# Design review: an antibody Fv against a RelE/ParE family toxin

The target is a bacterial type II toxin-antitoxin system toxin of the RelE/ParE family.

Target sequence: MNFGVRTTPEADAQVRAIDGWWRQHRTAAPALFFDELEAAFSLISHAPDLGHSYRRSPIAGTRRVLLPRTRYHVYYVPLDGVVVVLAVWYAKRGNGPPLRLL

Starting Fv, numbered sequentially along each chain: VH: QVQLVQSGAEVKKPGSSVKVSCKASGGSLLFSIVHWVRQAPGQGLEWIGRILVVFDETNYNQKFKGRATITADKSTSTAYMELSSLRSEDTAVYYCARVRRGPKLYFAYWGQGTLVTVSS VL: QIQLTQSPSSLSASVGDRVTITCSASSSVSYIYWYQQKPGKAPKAWIYYTSNLVSGVPSRFSGSGSGTDYTLTISSLQPEDFATYYCQQRRGTLITFGGGTKVEIK

Predicted structure:
């Protein structure tokens, strides 16, 4: 079963900012972030329950997966046949992503 | 735990419209998909459509395109289904329903149903 | 759009009978869901992904099939099993129900 993957406007903006930064400042592997992101989207599409629960989220059922080389987390919630990506956030950042119910 | 509470029964004339509400108690609809299903007296279940609330994104049974409009109010945790150009064959109990959270994808939560009667 | 045809539309059976009802899809589907509905009540999920029983569903129920042809079987009908059973499919965002099979007491 493949869940459709959808991103919130906030997550879209984060992806664009991160990918732009990565291509500009990591020229030895400029596509690495986007490649890892696409692999993560494929993973959560096929196996939405494989990510780890993120209990600090105000959104019930929030999970996250780690992008292994770039060290970003993809935060998501699996729904009725759809995975909603809530945020993409650097793992070593002091604050977690700004997840909101509204 | 999650309850779906629908608006009350309605009697409508042919050619008019009806708007049925479905309020989630005990939770938010924002990260939810709300489906609408109807059942005419003595007949089977008929899927009307759904809304993915966070994106205000709808999908409809082709039979109802042009007549059905599904919306949601995020602030009140209420979904709506409006059916226009009513005919007598639209007389039915209208249900809202939600899928169980997780990968199993069956309709676990149903509203109590709203009887809509269309008659002259 | 996929159509689901259930057969029979109704049947009469006695307590203890083996009952089989079928659901045929107009084109191939990956899974079928089954729902039980009693008069005046919303449907209850019964079987998901063709053959998995929803929690609390008695083991006398089973589901099988693939492609276009699916069945729900009750190995030994009990008084509480007299109801209408609906199959349901989903393809992407689109959902279709079968026309139902009413199981009545003989």

All structures and outcomes here are computed predictions, not measurements, and real binding may differ.

## The heavy loops around target D80 and R6

Trial 1. Once heavy I33H/V99L/P103K is introduced, the Fv is predicted to bind far more weakly than the starting design, which serves as the baseline. In that baseline, heavy I33 and V99 rest against target D80, and heavy P103 against target D49. The variant cannot be placed reliably on the target. Larger side chains may crowd D80, but no single replacement can be blamed.

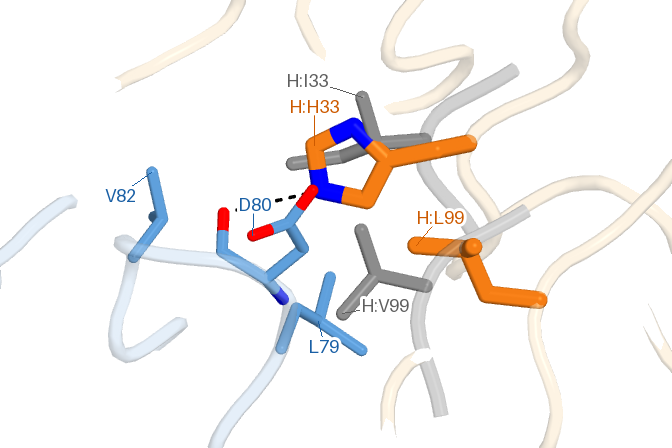
Heavy I33H/V99L beside target L79, D80 and V82, with old side chains gray, new ones orange and target residues blue. In every panel, a dashed line is a polar contact in that particular model; the text goes by what most predictions agree on, which may be fewer bonds.

Trial 2. It seems from the prediction that the heavy I33H/F55E/P103I variant binds much less strongly than the baseline. Heavy F55 ordinarily lies across target R6, T7, T8 and V84, and glutamate substitutes a charge for that broad nonpolar ring. This could be costly, although the side chains facing target D80 and D49 also change, and the new contacts are uncertain.

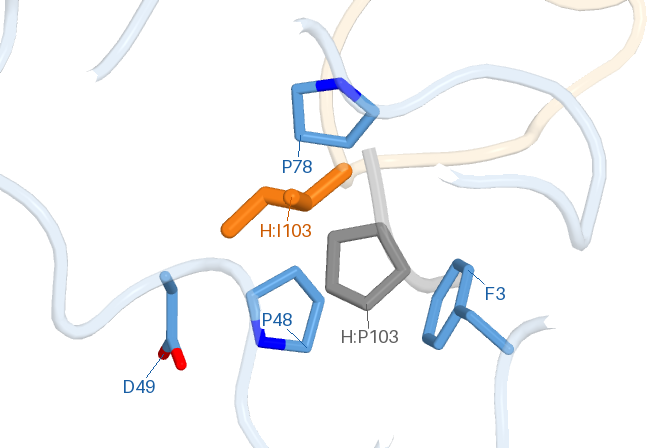
Heavy P103I with target F3, P48, D49 and P78.

Trial 3. With heavy F55E/R101Y and light R90K installed, the Fv is expected to prove a greatly inferior binder. Besides removing the heavy F55 ring, these replacements alter heavy R101, which hydrogen-bonds to the backbone of target A60, and light R90, which forms a salt bridge with target D80. No dependable structure shows which change matters.

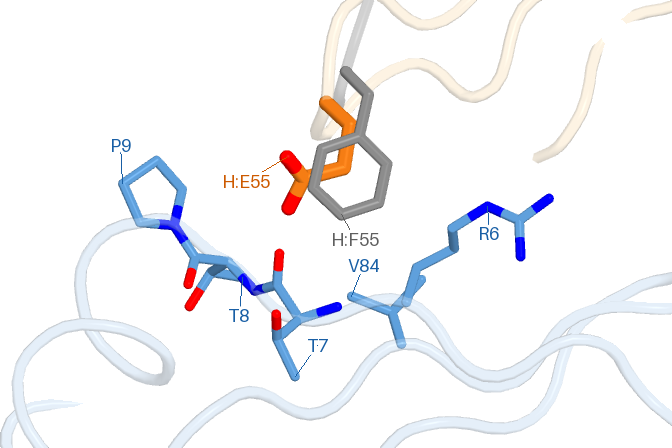
Heavy F55E with target R6, T7, T8, P9 and V84.

Trial 4. The variant is heavy I33V/E57D/V99A; its predicted affinity is greatly increased relative to the baseline. Each side chain shrinks yet keeps its partner: heavy V33 and A99 still touch target D80, and heavy D57 still pairs with target R6. Heavy H35 now sits against D80 as well as hydrogen-bonding to it, and heavy G102 gains a backbone-to-backbone hydrogen bond with target P78. Less bulk plausibly lets the loops settle closer. All three replacements enter the baseline.

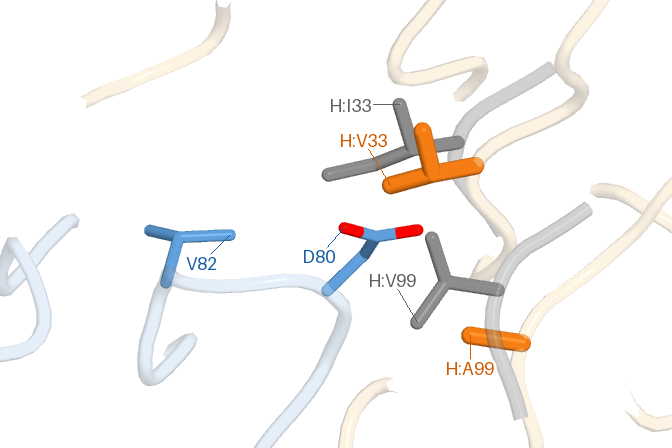
Heavy I33V/V99A with target D80 and V82.

Trial 5. The modelled grip of the variant carrying heavy H35N/F55Y and light R90Y loosens sharply. In the baseline, target D80 receives a hydrogen bond from heavy H35 and a salt bridge from light R90. Asparagine has less reach than histidine and tyrosine lacks arginine's charge, so the carboxylate may be left poorly partnered. The variant's position is unresolved, and heavy F55Y could also contribute.

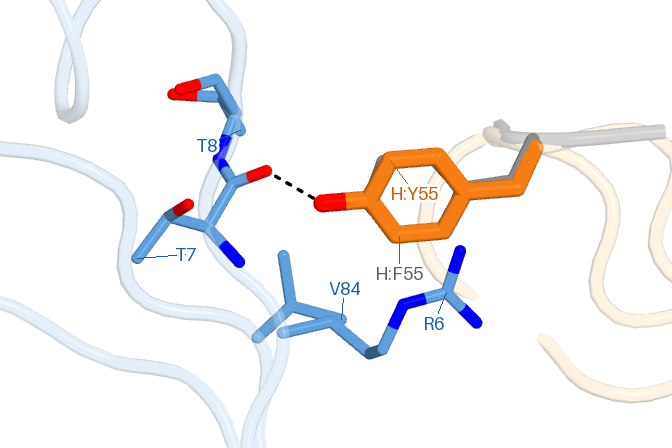
Heavy F55Y with target R6, T7, T8 and V84.

## CDR-H3 and CDR-L3

Trial 6. For heavy P103S, predicted binding improves relative to the baseline. Proline simply leans against target D49, whereas serine hydrogen-bonds to it through both backbone and side chain, and also touches target F3. Serine supplies a backbone NH and a hydroxyl, both absent from proline, which probably suits this acidic spot. Heavy P103S is carried into the baseline.

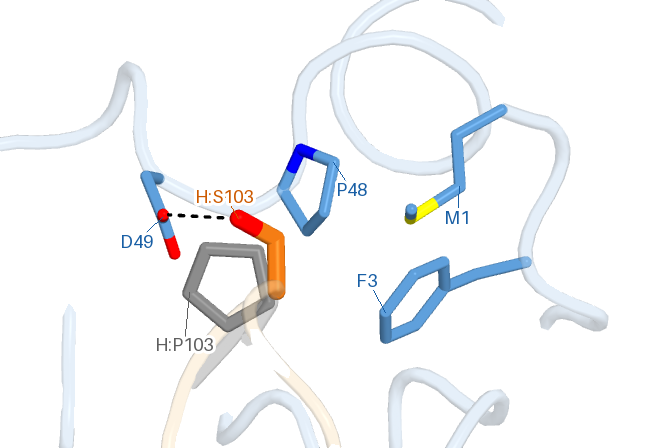
Heavy P103S with target M1, F3, P48 and D49.

Trial 7. Once light R91E is introduced, the Fv becomes neither a tighter nor a weaker binder in the prediction. Neither arginine nor glutamate makes a lasting target contact here, which likely explains why reversing the charge matters so little. Heavy L52 gains a contact with target V82 without evident benefit, and the baseline keeps light R91.

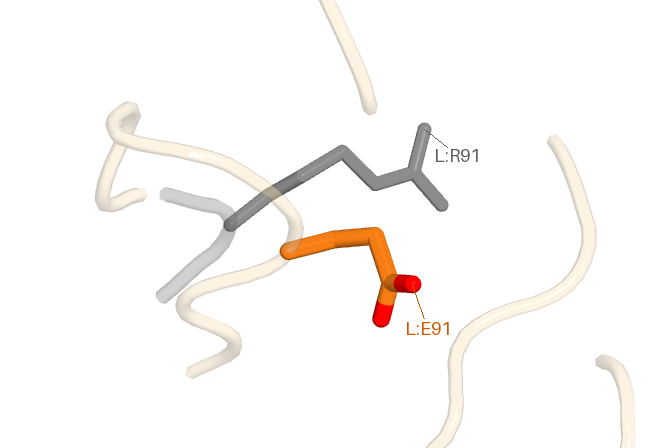
Light R91E, with no target residue near enough to be drawn.

## CDR-H2 and the contacts at the target's N-terminus

Trial 8. The heavy L52W/F55Q/L105Q variant seems, as modelled, to bind far less strongly than the baseline. Heavy L105 normally meets target M1, F3 and D80, while heavy L52 only grazes target R6, L79 and V82. The glutamines make the hydrophobic contacts at heavy 55 and 105 polar, and tryptophan adds considerable bulk. Either effect could hurt, but the new complex is too uncertain to distinguish them.

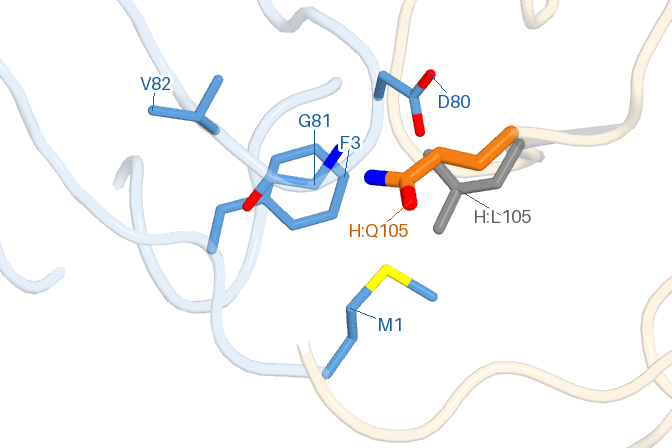
Heavy L105Q, with the variant laid onto the baseline's pose, near target M1, F3, D80, G81 and V82.

Trial 9. With heavy F55H/A99R and light Y49I installed, the Fv is predicted to prove a far inferior binder. Arginine puts a long side chain where heavy A99 fits against target D80, so crowding may outweigh any charge attraction. Histidine also makes the ring at heavy 55 more polar, while light Y49 has only a glancing contact with target M1 to lose. No trustworthy placement is available to test these ideas.

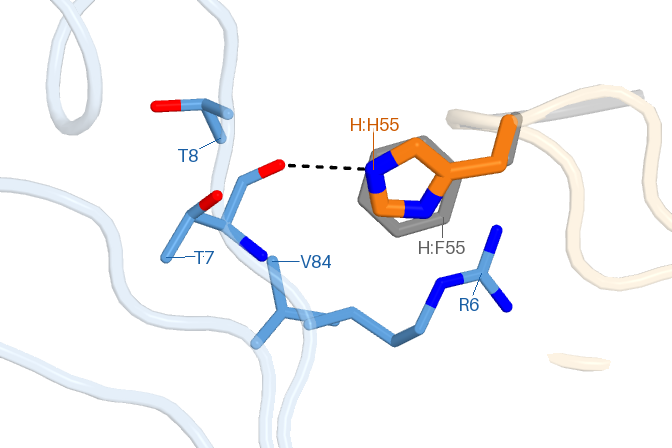
Heavy F55H with target R6, T7, T8 and V84.

## Heavy 33 and 103, facing the target's aspartates

Trial 10. The variant is heavy V33H alone; its computed affinity is greatly decreased relative to the baseline. Valine fits against target D80, whereas the histidine variant finds no well-defined binding position. The ring is probably too large or the wrong shape for this space. Histidine here may also account for part of the losses in trials 1 and 2.

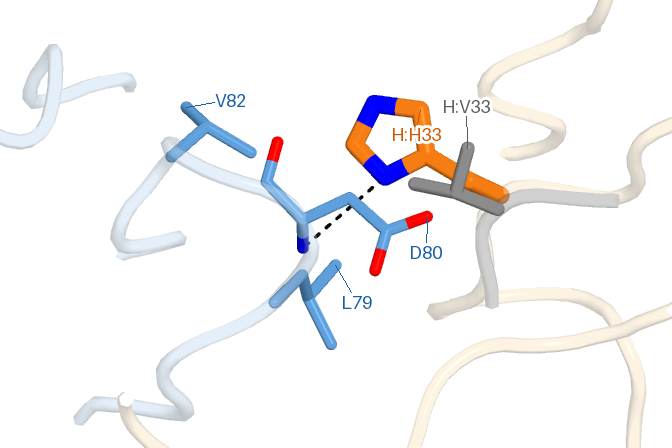
Heavy V33H with target L79, D80 and V82.

Trial 11. The predicted grip of the heavy V33R variant loosens drastically. Arginine might look like a natural partner for target D80, but valine's compact contact gives way to a complex that cannot be modelled reliably. Since D80 already has heavy H35 and light R90 as polar partners, fit appears to matter more than charge at heavy 33.

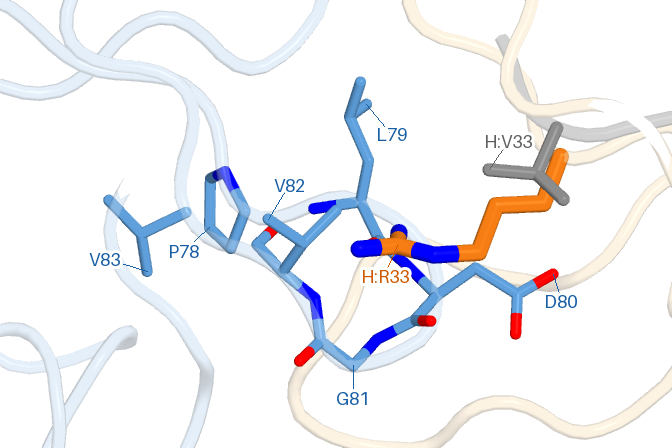
Heavy V33R, with the variant laid onto the baseline's pose, near target P78 through V83.

Trial 12. For heavy S103K, expected binding deteriorates relative to the baseline. Lysine keeps the backbone hydrogen bond to target D49 and lies against target F3 and D49. However, serine's side-chain hydrogen bond disappears, and no salt bridge takes its place. A short, well-placed hydroxyl seems more useful here than a positive charge on a long, flexible chain.

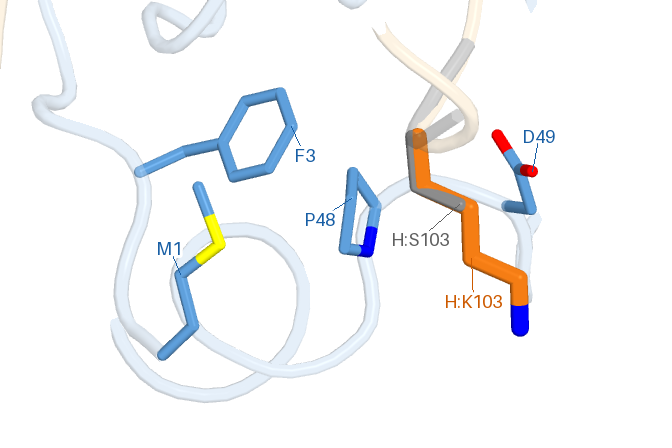
Heavy S103K with target M1, F3, P48 and D49.

## The contacts around target V84, I59 and A60

Trial 13. Once heavy F55Y/R101Q and light R90Q are introduced, the Fv becomes a much weaker binder in the prediction. In the baseline, heavy R101 bonds to the backbone of target A60 and rests on target L79, while light R90 pairs with target D80. Shorter, neutral glutamine may not reach A60 and cannot form a salt bridge. The new contacts are unresolved, so the effect of the added hydroxyl at heavy 55 stays unknown.

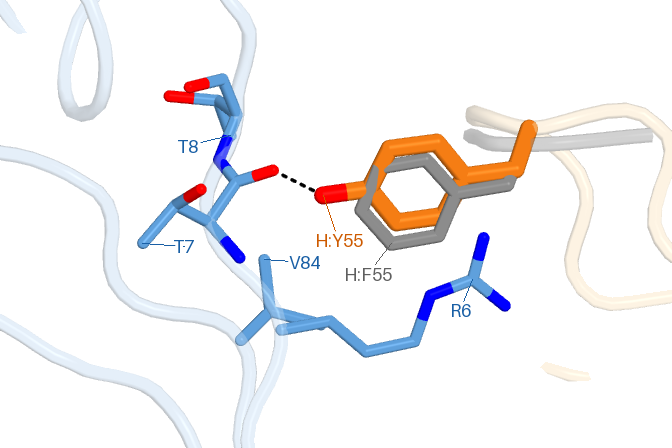
Heavy F55Y beside target R6, T7, T8 and V84.

Trial 14. It seems that the variant with heavy F55I/R101F and light Y49V binds far less strongly than the baseline, as computed. Phenylalanine at heavy 101 has no side-chain donor for target A60, and isoleucine at heavy 55 lacks the flat face that covers target R6 through T8. Both are plausible causes, though the variant has no settled position and the light replacement cannot be ruled out.

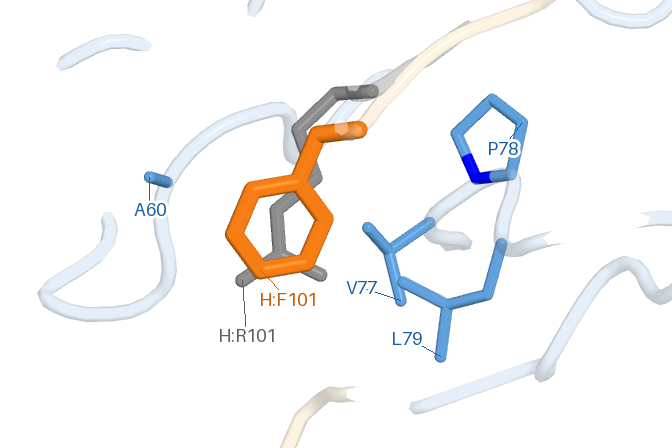
Heavy R101F with target A60, V77, P78 and L79.

Trial 15. With heavy F31W/H35L and light Y49F installed, the Fv is expected to prove a markedly inferior binder. Heavy W31 keeps phenylalanine's contacts with target I59, V84 and L86 and adds target L101. Light F49 skims target M1 as tyrosine does, and light Y31 gains a contact there. However, heavy L35 loses histidine's hold on target D80, and heavy S103 loses its backbone bond to target D49. The lost hydrogen bonds may outweigh the extra nonpolar contact, though no replacement is isolated.

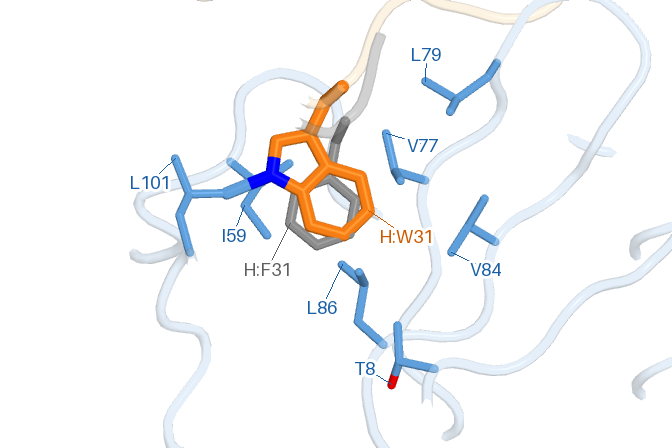
Heavy F31W with target residues including I59, V84, L86 and L101.

## The loops facing target D49, R6 and P78

Trial 16. The variant is heavy V33I/A99P/S103G; its predicted affinity is steeply decreased relative to the baseline. Heavy I33 and P99 still touch target D80, with I33 also reaching target L79. Heavy G103 retains the backbone bond to target D49 but gives up the side-chain bond and the contact with target F3. Elsewhere, heavy L30 leaves target L101, heavy L52 meets target V82, and light Y31 and R90 meet target M1. Renewed bulk near D80 and the missing hydroxyl may both contribute.

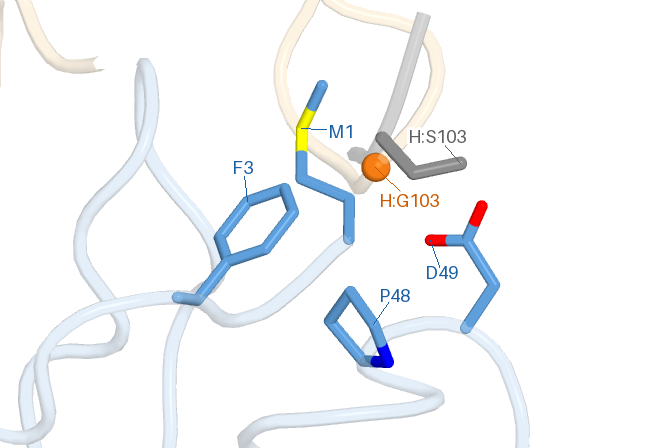
Heavy S103G with target M1, F3, P48 and D49.

Trial 17. The modelled grip of the heavy D57E variant neither tightens nor loosens appreciably. Either acid forms the salt bridge with target R6, and an added contact between heavy L52 and target V82 brings no clear advantage. This reversal suggests that the gain in trial 4 comes mainly from heavy I33V, V99A or both. The baseline keeps heavy D57.

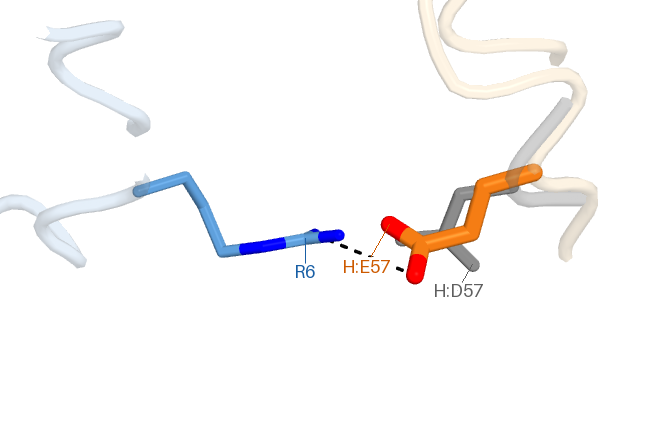
Heavy D57E with target R6.

Trial 18. For heavy S32T/G102R with light R90Q, predicted binding deteriorates severely. In the baseline, heavy S32 only brushes target L79, while heavy G102 bonds backbone to backbone with target P78. Arginine could obstruct that close approach, and light R90Q removes a charged partner of target D80. The variant's contacts are uncertain, and these causes cannot be separated.

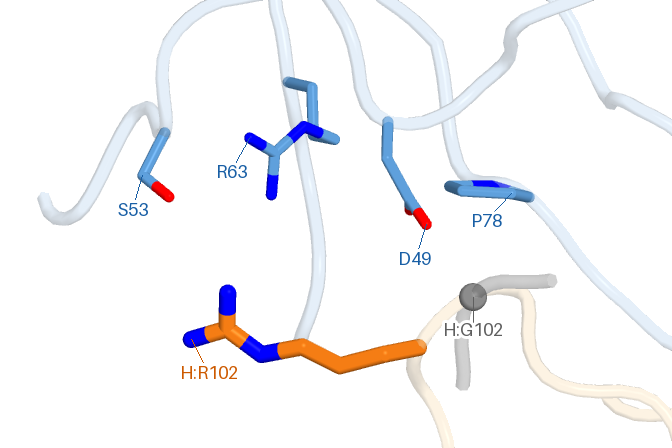
Heavy G102R with target D49, S53, R63 and P78.

## The whole interface

The best design carries heavy I33V/E57D/V99A/P103S, from trials 4 and 6, with the light chain unchanged. It is predicted to bind far better than the start, and its interface is modelled with confidence.

Final Fv: VH: QVQLVQSGAEVKKPGSSVKVSCKASGGSLLFSVVHWVRQAPGQGLEWIGRILVVFDDTNYNQKFKGRATITADKSTSTAYMELSSLRSEDTAVYYCARARRGSKLYFAYWGQGTLVTVSS VL: QIQLTQSPSSLSASVGDRVTITCSASSSVSYIYWYQQKPGKAPKAWIYYTSNLVSGVPSRFSGSGSGTDYTLTISSLQPEDFATYYCQQRRGTLITFGGGTKVEIK

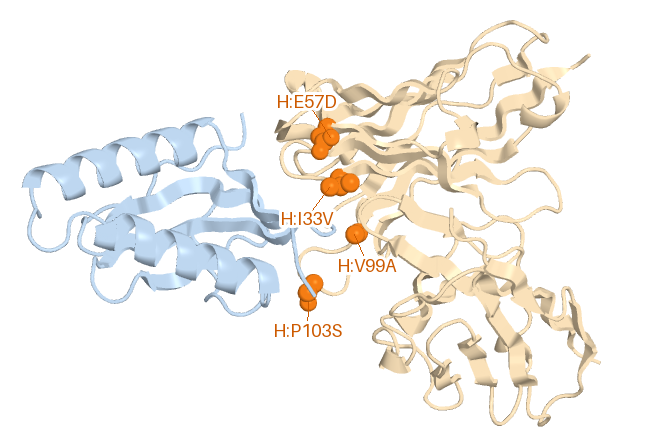
The whole final complex, with the target pale blue, the binder pale orange and side chains that differ from the start as orange spheres.

The predictions favor surrounding target D80 with compact side chains, valine at heavy 33 and alanine at heavy 99, while heavy H35 donates a hydrogen bond and light R90 supplies the positive charge. Along CDR-H3, they favor serine at heavy 103 for bonding to target D49, alongside the retained heavy G102 and R101, which engage the target backbone at P78 and A60. Either acid at heavy 57 serves target R6.

The favored design also keeps hydrophobic side chains at heavy F31, against target I59, V84 and L86; heavy F55, across target R6 through T8 and V84; and heavy L105, against target M1 and F3. Support for these, and for heavy H35, R101, G102 and light R90, is less direct because they change only in combination.

The clearest things to avoid are histidine or arginine at heavy 33 and, less severely, lysine at heavy 103. Near this target's aspartates, the predictions favor close fit and well-placed hydrogen bonds over additional positive charge.